Designing an antibody Fv against AF_0905

The starting design is an antibody Fv, a pair of heavy-chain and light-chain variable domains, modelled on the UPF0292 protein AF_0905 from Archaeoglobus fulgidus. All structures and binding changes here are computer predictions, not laboratory measurements.

Target: MEDYKPFFEAIDELKEKSENGWVVVVEGKKDVRSLRAIGVSGEIVVFTGYASTADTLKDRKVIILTDSDAKGMEIEKGLVEALKTYGKIPDVEIKRKIFSNVRKEISKVEEISAFYEKISGIEL

Starting design: VH: EVQLVQSGAEVKKPGSSVKVSCKASGGTFSDYAISWVRQAPGQGLEWMGRIIPIFGDANYAQKFQGRVTITADESTSTAYMELSSLRSEDTAVYYCARESYTYDSSGRYYFDYWGQGTLVTVSS VL: NFMLTQPHSVSESPGKTVTISCTRSSGSIADNYVKWYQQRPGSAPTTVIYEDNQRPSGVPDRFSGSIDSSSNSASLTISGLKTEDEADYYCQSYDSSTYHWVFGGGTKLTVL

Predicted starting complex, target first:
Amino acid sequence: MEDYKPFFEAIDELKEKSENGWVVVVEGKKDVRSLRAIGVSGEIVVFTGYASTADTLKDRKVIILTDSDAKGMEIEKGLVEALKTYGKIPDVEIKRKIFSNVRKEISKVEEISAFYEKISGIEL
Amino acid sequence: EVQLVQSGAEVKKPGSSVKVSCKASGGTFSDYAISWVRQAPGQGLEWMGRIIPIFGDANYAQKFQGRVTITADESTSTAYMELSSLRSEDTAVYYCARESYTYDSSGRYYFDYWGQGTLVTVSS
Amino acid sequence: NFMLTQPHSVSESPGKTVTISCTRSSGSIADNYVKWYQQRPGSAPTTVIYEDNQRPSGVPDRFSGSIDSSSNSASLTISGLKTEDEADYYCQSYDSSTYHWVFGGGTKLTVL
């Protein structure tokens, strides 16, 4: 049996929240394509800067899904702080759940779809 | 349209301090990180540290830890770098640079705009 | 912490191709994207390559970047060399463990 059950559960949670009006924030267009490939159907926003992105999202439910590396954590931290000025607390836990069980194999959001296909055997 | 304008050249004595300013215009100051990079005569580029202006969270290269202080003033769109306990080896051109993103990729960590540079001469 | 090592200088004739290497001392060159900067005398640096092999708008397509994991290095290749390409070139990468930028030592390109 594969140890990837927590990864799949986190992806399912991401998809469910996306379907229920949560906006997912990513670092770039390749991340958008990766998430669409695995079935994330709701709104996805590309980070363009701390203040500008937070202003766009100030009235929304937000999931921050930046890369699982030092730079992605830096962006996450700054965006959390920017959203705090609007009294918003974004979801940062889904990212931890996705990467905590697979970080030795992938660290970038753009890698999720190919990895998902590899370990599930499901063509995307 | 985006400009980073630095304060003018300075001549300093060993043991003193220097504070260089970097005023940003033509963009949203709170969207980006500001890095400081120096270049001694005939030498290469040396990264000194970075600040995220919206939150004042600074990070320093180990070589400069304890001697450099990087700050930002959001109300004036200005970043500052102060280097203390100056030595002759600190004679260099000091640049500020904006860390920016390209919309099309997830790995957009580069300095898209640079200040004109500030010559700091340390001599007895 | 790691270092990025570049040759001190390279030279080549107009119209030819030159390659500048950037070797990472520890950890993998593929861990973080590599950037390349051009600096002419008396000027601030400008970006010619980001994300290993991408060009900012306005940079000619004769500039290209690549990664070689087997030698743990990045390369900047300039084809159709022009005299205006004479400059210093720096590679740069991010140290994920410290949140620091690391520059290579720089390479002086002479176009003869």

Numbering is sequential along each chain and follows no antibody scheme. The heavy chain supplies most of the interface. In CDR-H1, its Asp31 hydrogen-bonds to the target's Tyr50–Ser52 stretch. In CDR-H2, its Ile52, Ile54 and Phe55 cover a helical surface formed by target Tyr50, Glu74, Gly78, Glu81 and Ala82, while its Arg50 forms a salt bridge with target Glu74. CDR-H3 reaches target Glu27, Phe47, Lys71 and Ile75, and light-chain tyrosines rest against target Ala70, Lys71 and Lys108. Each variant is made from, and compared with, the best design so far, called the reference.

1. What happens with heavy-chain T28N and F55K plus light-chain Y33H? The variant scores far below the reference and is dropped. Heavy-chain Phe55 originally lies against target Gly78 and Glu81, light-chain Tyr33 meets target Lys108, and heavy-chain Thr28 only grazes the target. The variant cannot be placed reliably, so its contacts are unknown. Lost aromatic packing is a plausible cause, but no single substitution can be blamed.

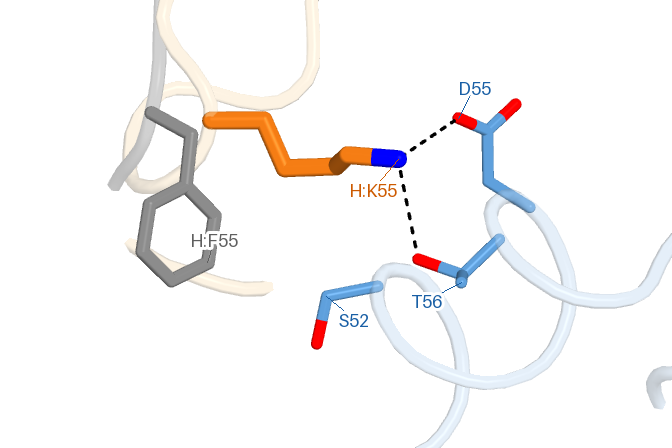
Heavy-chain F55K, with the old binder laid onto the new pose, the old side chain gray, the new one orange, and target Ser52, Asp55 and Thr56 blue. Throughout, dashed lines are the polar contacts of just the one model drawn; some don't hold up in repeat predictions, and the text doesn't count them.

2. How do heavy-chain T102Y and Y103V fare in CDR-H3? They score far below the reference, which stays. Heavy-chain Thr102 has no lasting contact, and Tyr103 only brushes target Lys29, Val46 and Thr48. Such light contacts do not explain the fall, and the new binding arrangement is uncertain. Moving the bulky ring along by one position may disturb the loop's shape.

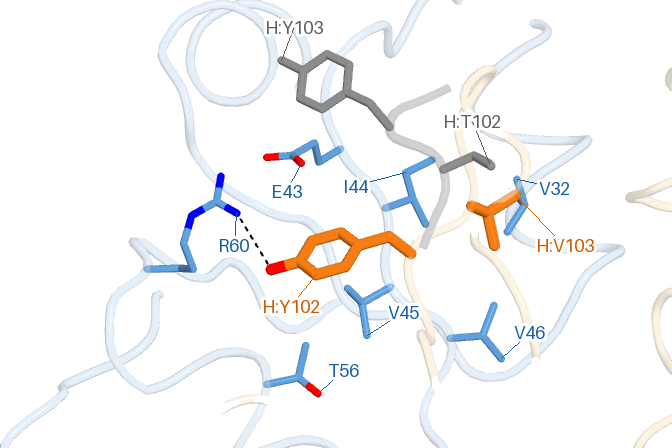
Heavy-chain T102Y and Y103V, with the old binder laid onto the new pose, shown with target Val32, Glu43 to Val46, Thr56 and Arg60.

3. What about heavy-chain S106G and G107K, further along that loop? The pair scores about level with the reference and is not kept. Heavy-chain position 106 skims target Glu27 and Gly28 as either serine or glycine. Where Gly107 has no steady partner, the new lysine sits near target Lys108, another positive charge. The pose shifts and heavy-chain Ser30 gains a backbone hydrogen bond with target Ala51, so gains and repulsion may cancel.

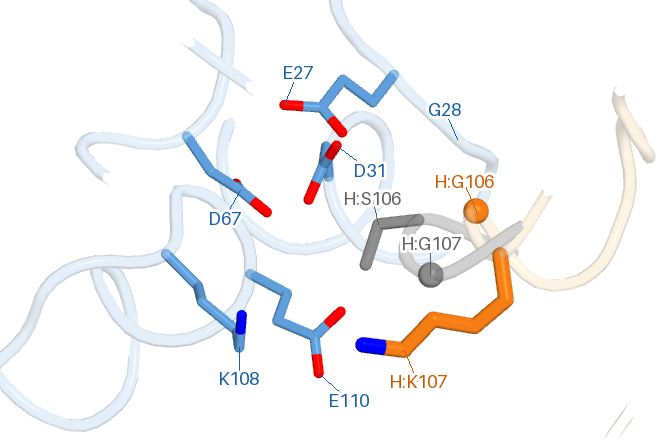
Heavy-chain S106G and G107K with target Glu27, Gly28, Asp31, Asp67, Lys108 and Glu110.

4. What comes of heavy-chain D104E, G107K and R108T together? This variant scores far above the reference and replaces it. Heavy-chain Lys107 now forms salt bridges with target Asp31, Asp67 and Glu110, an acidic cluster well suited to its positive tip. Heavy-chain Thr108 gives up the arginine's packing on target Glu27, and position 104 still only grazes target Lys29. The salt bridge from heavy-chain Glu99 to target Lys71 is lost. The new charge pairing probably helps, and removing the neighbouring arginine may let the lysine settle there, but neither effect is isolated.

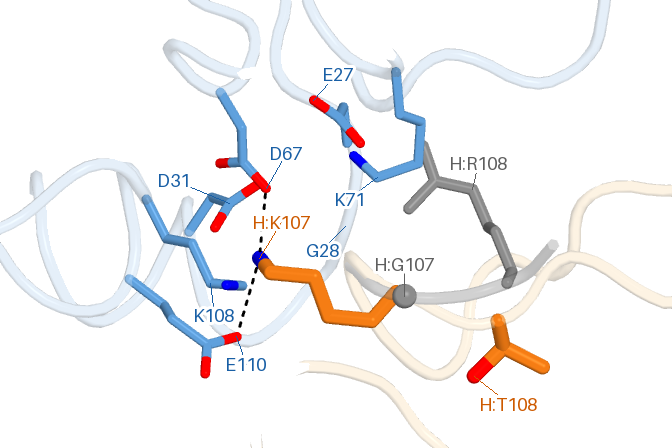
Heavy-chain G107K and R108T with target Glu27, Asp31, Asp67, Lys71 and Glu110.

5. Where do heavy-chain R50Y, Y101M and K107Y lead? The result scores far below the reference and is discarded. It removes the salt bridges from heavy-chain Arg50 to target Glu74 and from heavy-chain Lys107 to the acidic cluster, along with the ring resting on target Phe47. No dependable pose emerges. Tyrosine cannot supply a positive charge, so lost charge pairing is a likely contributor.

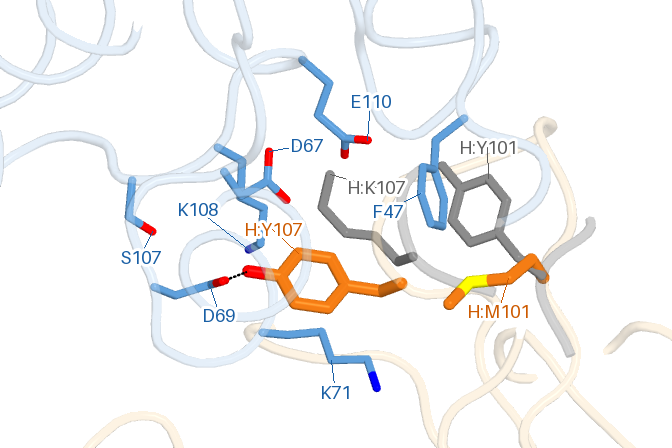
Heavy-chain K107Y and Y101M with target Phe47, Asp67, Asp69, Lys71 and Glu110.

6. What does heavy-chain K107R do alone? It scores about the same as the reference, so lysine stays. Arginine keeps the salt bridge to target Glu110 but loses those to Asp31 and Asp67, instead lying against target Lys108 and near the positive Lys30. Meanwhile heavy-chain Tyr103 and Glu104 gain backbone hydrogen bonds to target Lys29 and Lys30, which may offset the poorer charge match.

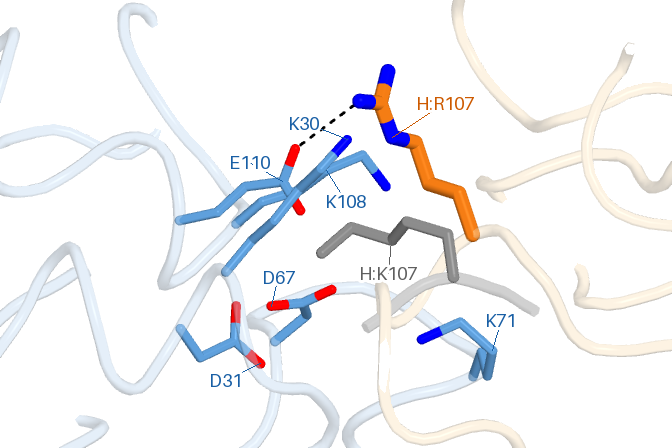
Heavy-chain K107R with target Lys30, Asp31, Asp67, Lys108 and Glu110.

7. And if heavy-chain K107R comes with D57E, E104S and T108D? The combination scores far below the reference and is set aside. In the reference, heavy-chain Asp57 and Thr108 have no stable target partner, Glu104 just brushes target Lys29, and Lys107 engages the acidic cluster. The variant's placement is too uncertain to read. An aspartate at heavy-chain 108 might be repelled by the nearby target acids, but that is conjecture.

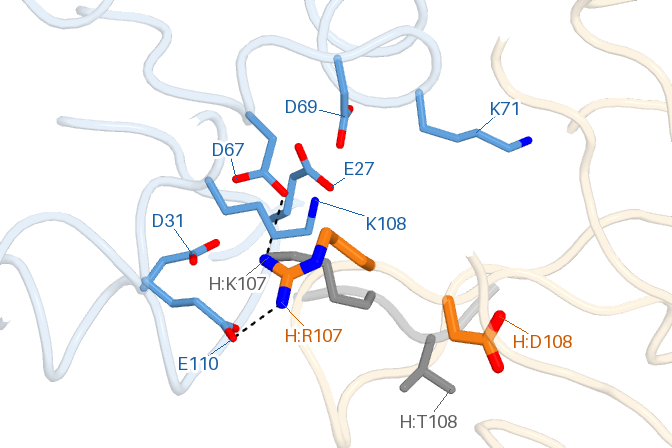
Heavy-chain K107R and T108D with target Glu27, Asp31, Asp67, Asp69 and Glu110.

8. How does the design respond to heavy-chain Y103D, S106G and Y109W with light-chain H100G? It scores below the reference, and none is carried forward. Heavy-chain Trp109 lies against target Phe47, Tyr50 and Lys71, giving up the tyrosine's hydrogen bond to Glu27 and packing on Ile75. Heavy-chain Asp103 trades packing on target Lys29 and Val46 for contact with Gly28 and a hydrogen bond to the Lys29 backbone. Neither new glycine holds the target, nor do the residues they replace. They may loosen their loops, though the cause cannot be separated out.

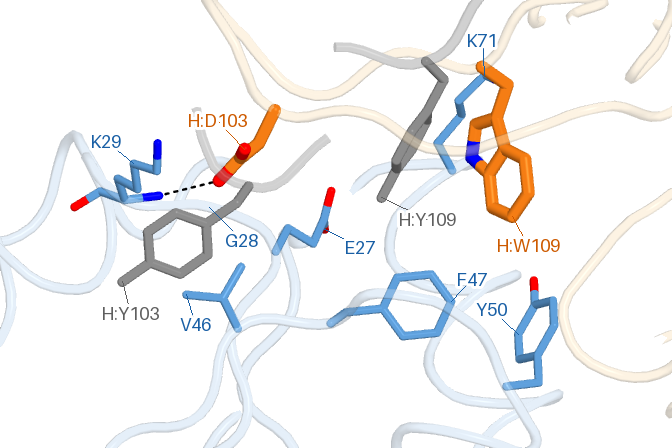
Heavy-chain Y109W and Y103D with target Glu27, Lys29, Val46, Phe47, Tyr50 and Lys71.

9. What follows from heavy-chain F55Y and Y103D? The variant scores above the reference and takes its place. Heavy-chain Tyr55 keeps the phenylalanine's packing on target Lys77 and Glu81, though not Gly78. Heavy-chain Asp103 exchanges packing on target Lys29 and Val46 for a backbone hydrogen bond with Lys29. A hydroxyl-bearing ring may suit the charged helix surface, and an acid may suit the neighbourhood of target Lys29 and Lys30, but the credit belongs to the pair.

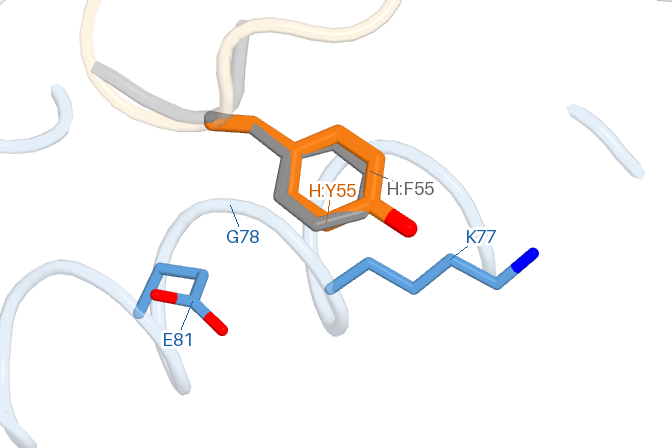
Heavy-chain F55Y with target Lys77, Gly78 and Glu81.

10. How do heavy-chain A33H and K107R compare? Together they score below the reference, which stands. Heavy-chain His33 packs against and hydrogen-bonds to target Tyr50, where alanine has no steady contact. Heavy-chain Arg107 again keeps target Glu110 but leaves Asp31 and Asp67 for the like-charged Lys108. Since K107R alone makes little difference in variant 6, other losses may matter here, including heavy-chain contacts from Ser30 and Ile54 to target Ala51 and from Ile52 to target Glu74.

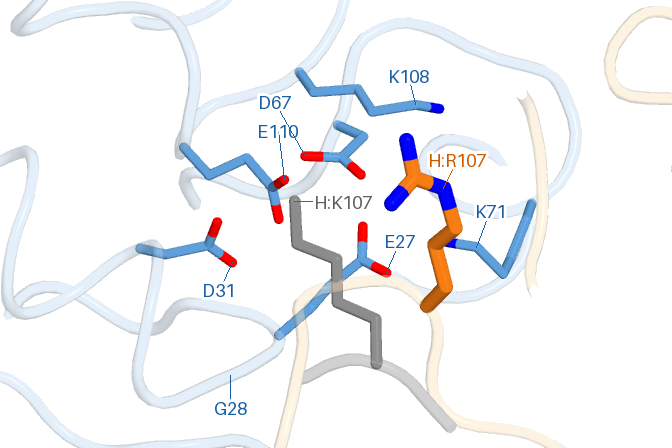
Heavy-chain K107R with target Glu27, Asp31, Asp67, Lys108 and Glu110.

11. What is the effect of heavy-chain N59Y and S106G? This variant scores far below the reference and is dropped. Heavy-chain position 59 only grazes target Glu74 before and after, while Gly106 loses the serine's packing on target Lys30. Heavy-chain Asp103 also loses its backbone hydrogen bond with target Lys29, and heavy-chain Arg50 comes near the positive target Lys71. A looser CDR-H3 and charge repulsion could both contribute, although the contacts only partly explain so large a fall.

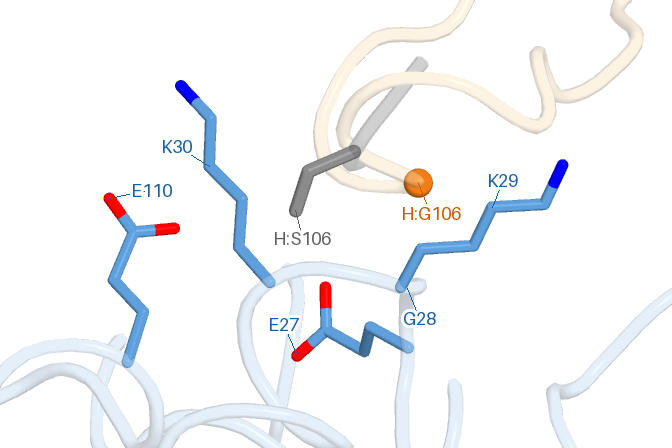
Heavy-chain S106G with target Glu27, Gly28, Lys29, Lys30 and Glu110.

12. What if heavy-chain A33H is paired with Y109W? The pair scores slightly above the reference and becomes the new one. Heavy-chain His33 adds packing and a hydrogen bond at target Tyr50, while heavy-chain Trp109 keeps target Lys71 and exchanges Ile75 for Phe47 and Tyr50. Heavy-chain Asp57 gains a salt bridge to target Lys77. Gathering rings around target Tyr50 plausibly helps, with the benefit perhaps limited by lost backbone-to-backbone hydrogen bonds at heavy-chain Ser30 and Asp31. Both substitutions also appear in lower-scoring variants, so their company seems to matter.

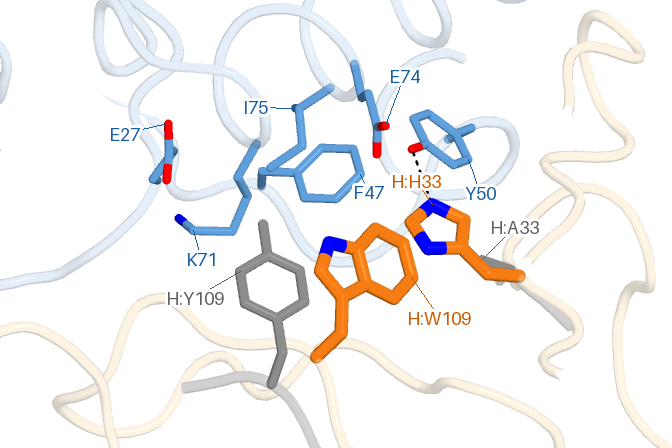
Heavy-chain Y109W and A33H with target Phe47, Tyr50, Lys71, Glu74 and Ile75.

13. What changes with heavy-chain S30M and I54Q? The variant scores on a par with the reference and is not adopted. Heavy-chain Met30, like serine, only skims target Tyr50 and Ala51. Heavy-chain Gln54 covers target Tyr50, Gly78 and Ala82 as isoleucine does, suggesting that this spot tolerates a polar side chain able to pack. Heavy-chain Trp109 loses its packing on target Lys71 without an evident net cost.

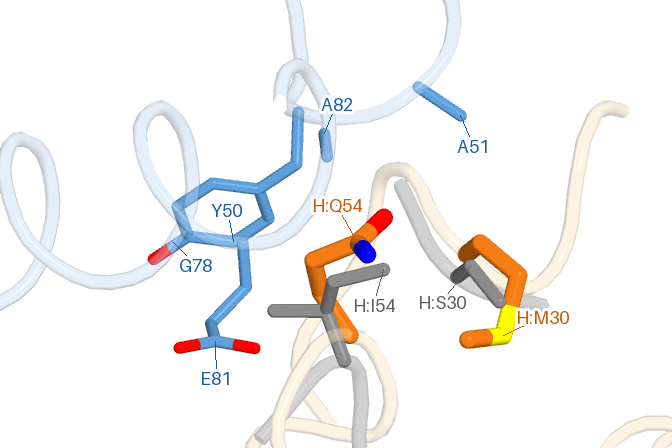
Heavy-chain I54Q and S30M with target Tyr50, Ala51, Gly78, Glu81 and Ala82.

14. How do heavy-chain I52Y and D103Y turn out? They score roughly even with the reference, which is retained. Heavy-chain Tyr52 keeps the packing on target Glu74 and adds a hydrogen bond to it, but leaves target Tyr50. Heavy-chain Tyr103 reaches target Thr48 as well as Val46. Elsewhere, heavy-chain Glu104 gains a salt bridge to target Lys29, and heavy-chain Trp109 slips off target Lys71. These exchanges appear to balance.

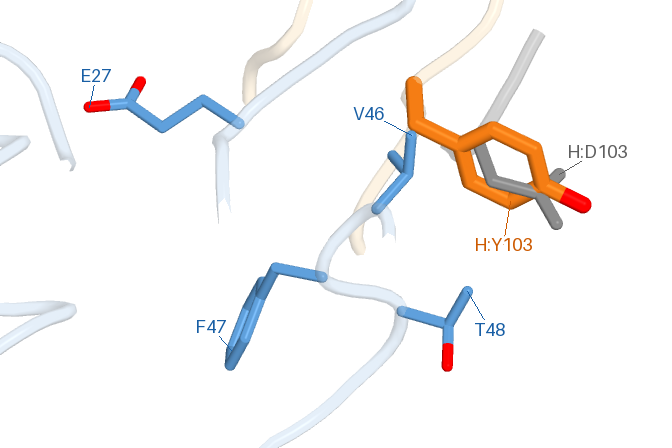
Heavy-chain D103Y with target Glu27, Val46, Phe47 and Thr48.

The best design overall is variant 12, which scores far above the start and has a confidently predicted interface. It carries heavy-chain A33H, F55Y, Y103D, D104E, G107K, R108T and Y109W, with the light chain unchanged.

Final design: VH: EVQLVQSGAEVKKPGSSVKVSCKASGGTFSDYHISWVRQAPGQGLEWMGRIIPIYGDANYAQKFQGRVTITADESTSTAYMELSSLRSEDTAVYYCARESYTDESSKTWYFDYWGQGTLVTVSS VL: NFMLTQPHSVSESPGKTVTISCTRSSGSIADNYVKWYQQRPGSAPTTVIYEDNQRPSGVPDRFSGSIDSSSNSASLTISGLKTEDEADYYCQSYDSSTYHWVFGGGTKLTVL

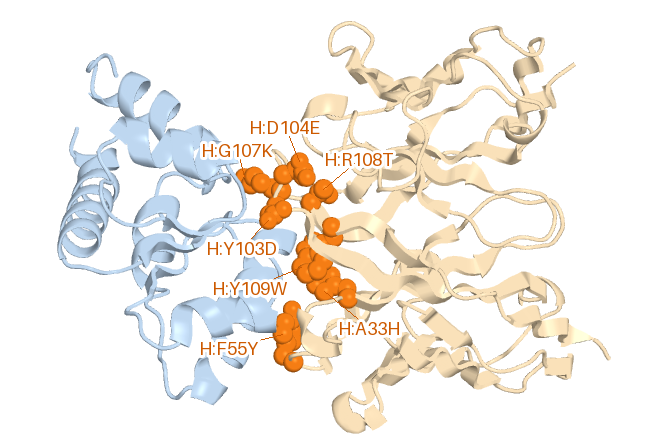
The whole final complex, with the target pale blue, the binder pale orange and the side chains that differ from the start as orange spheres.

What does this target want from a binder? The predictions favor a positive side chain at heavy-chain 107, facing target Asp31, Asp67 and Glu110. Lysine reaches the whole cluster when accompanied by heavy-chain Glu104 and Thr108, whereas arginine reaches only part and brings no gain. Heavy-chain Arg50 and Asp57 supply opposite charges for target Glu74 and Lys77, and heavy-chain Asp31 hydrogen-bonds to the target's Tyr50–Ser52 backbone.

They also favor aromatic packing: heavy-chain His33, Tyr101 and Trp109 around target Phe47 and Tyr50, heavy-chain Tyr55 on the helix bearing target Lys77 and Glu81, and light-chain Tyr99 against target Ala70 and Lys71. Heavy-chain positions 30, 52, 54 and 103 appear more tolerant.

Predicted binding falls in combinations that strip away the positive charges or the ring at heavy-chain 55, rearrange the bulk at 102 and 103, or put an acid at 108, and no variant with glycine at heavy-chain 106 improves. These are best avoided, although each warning rests on substitutions made together.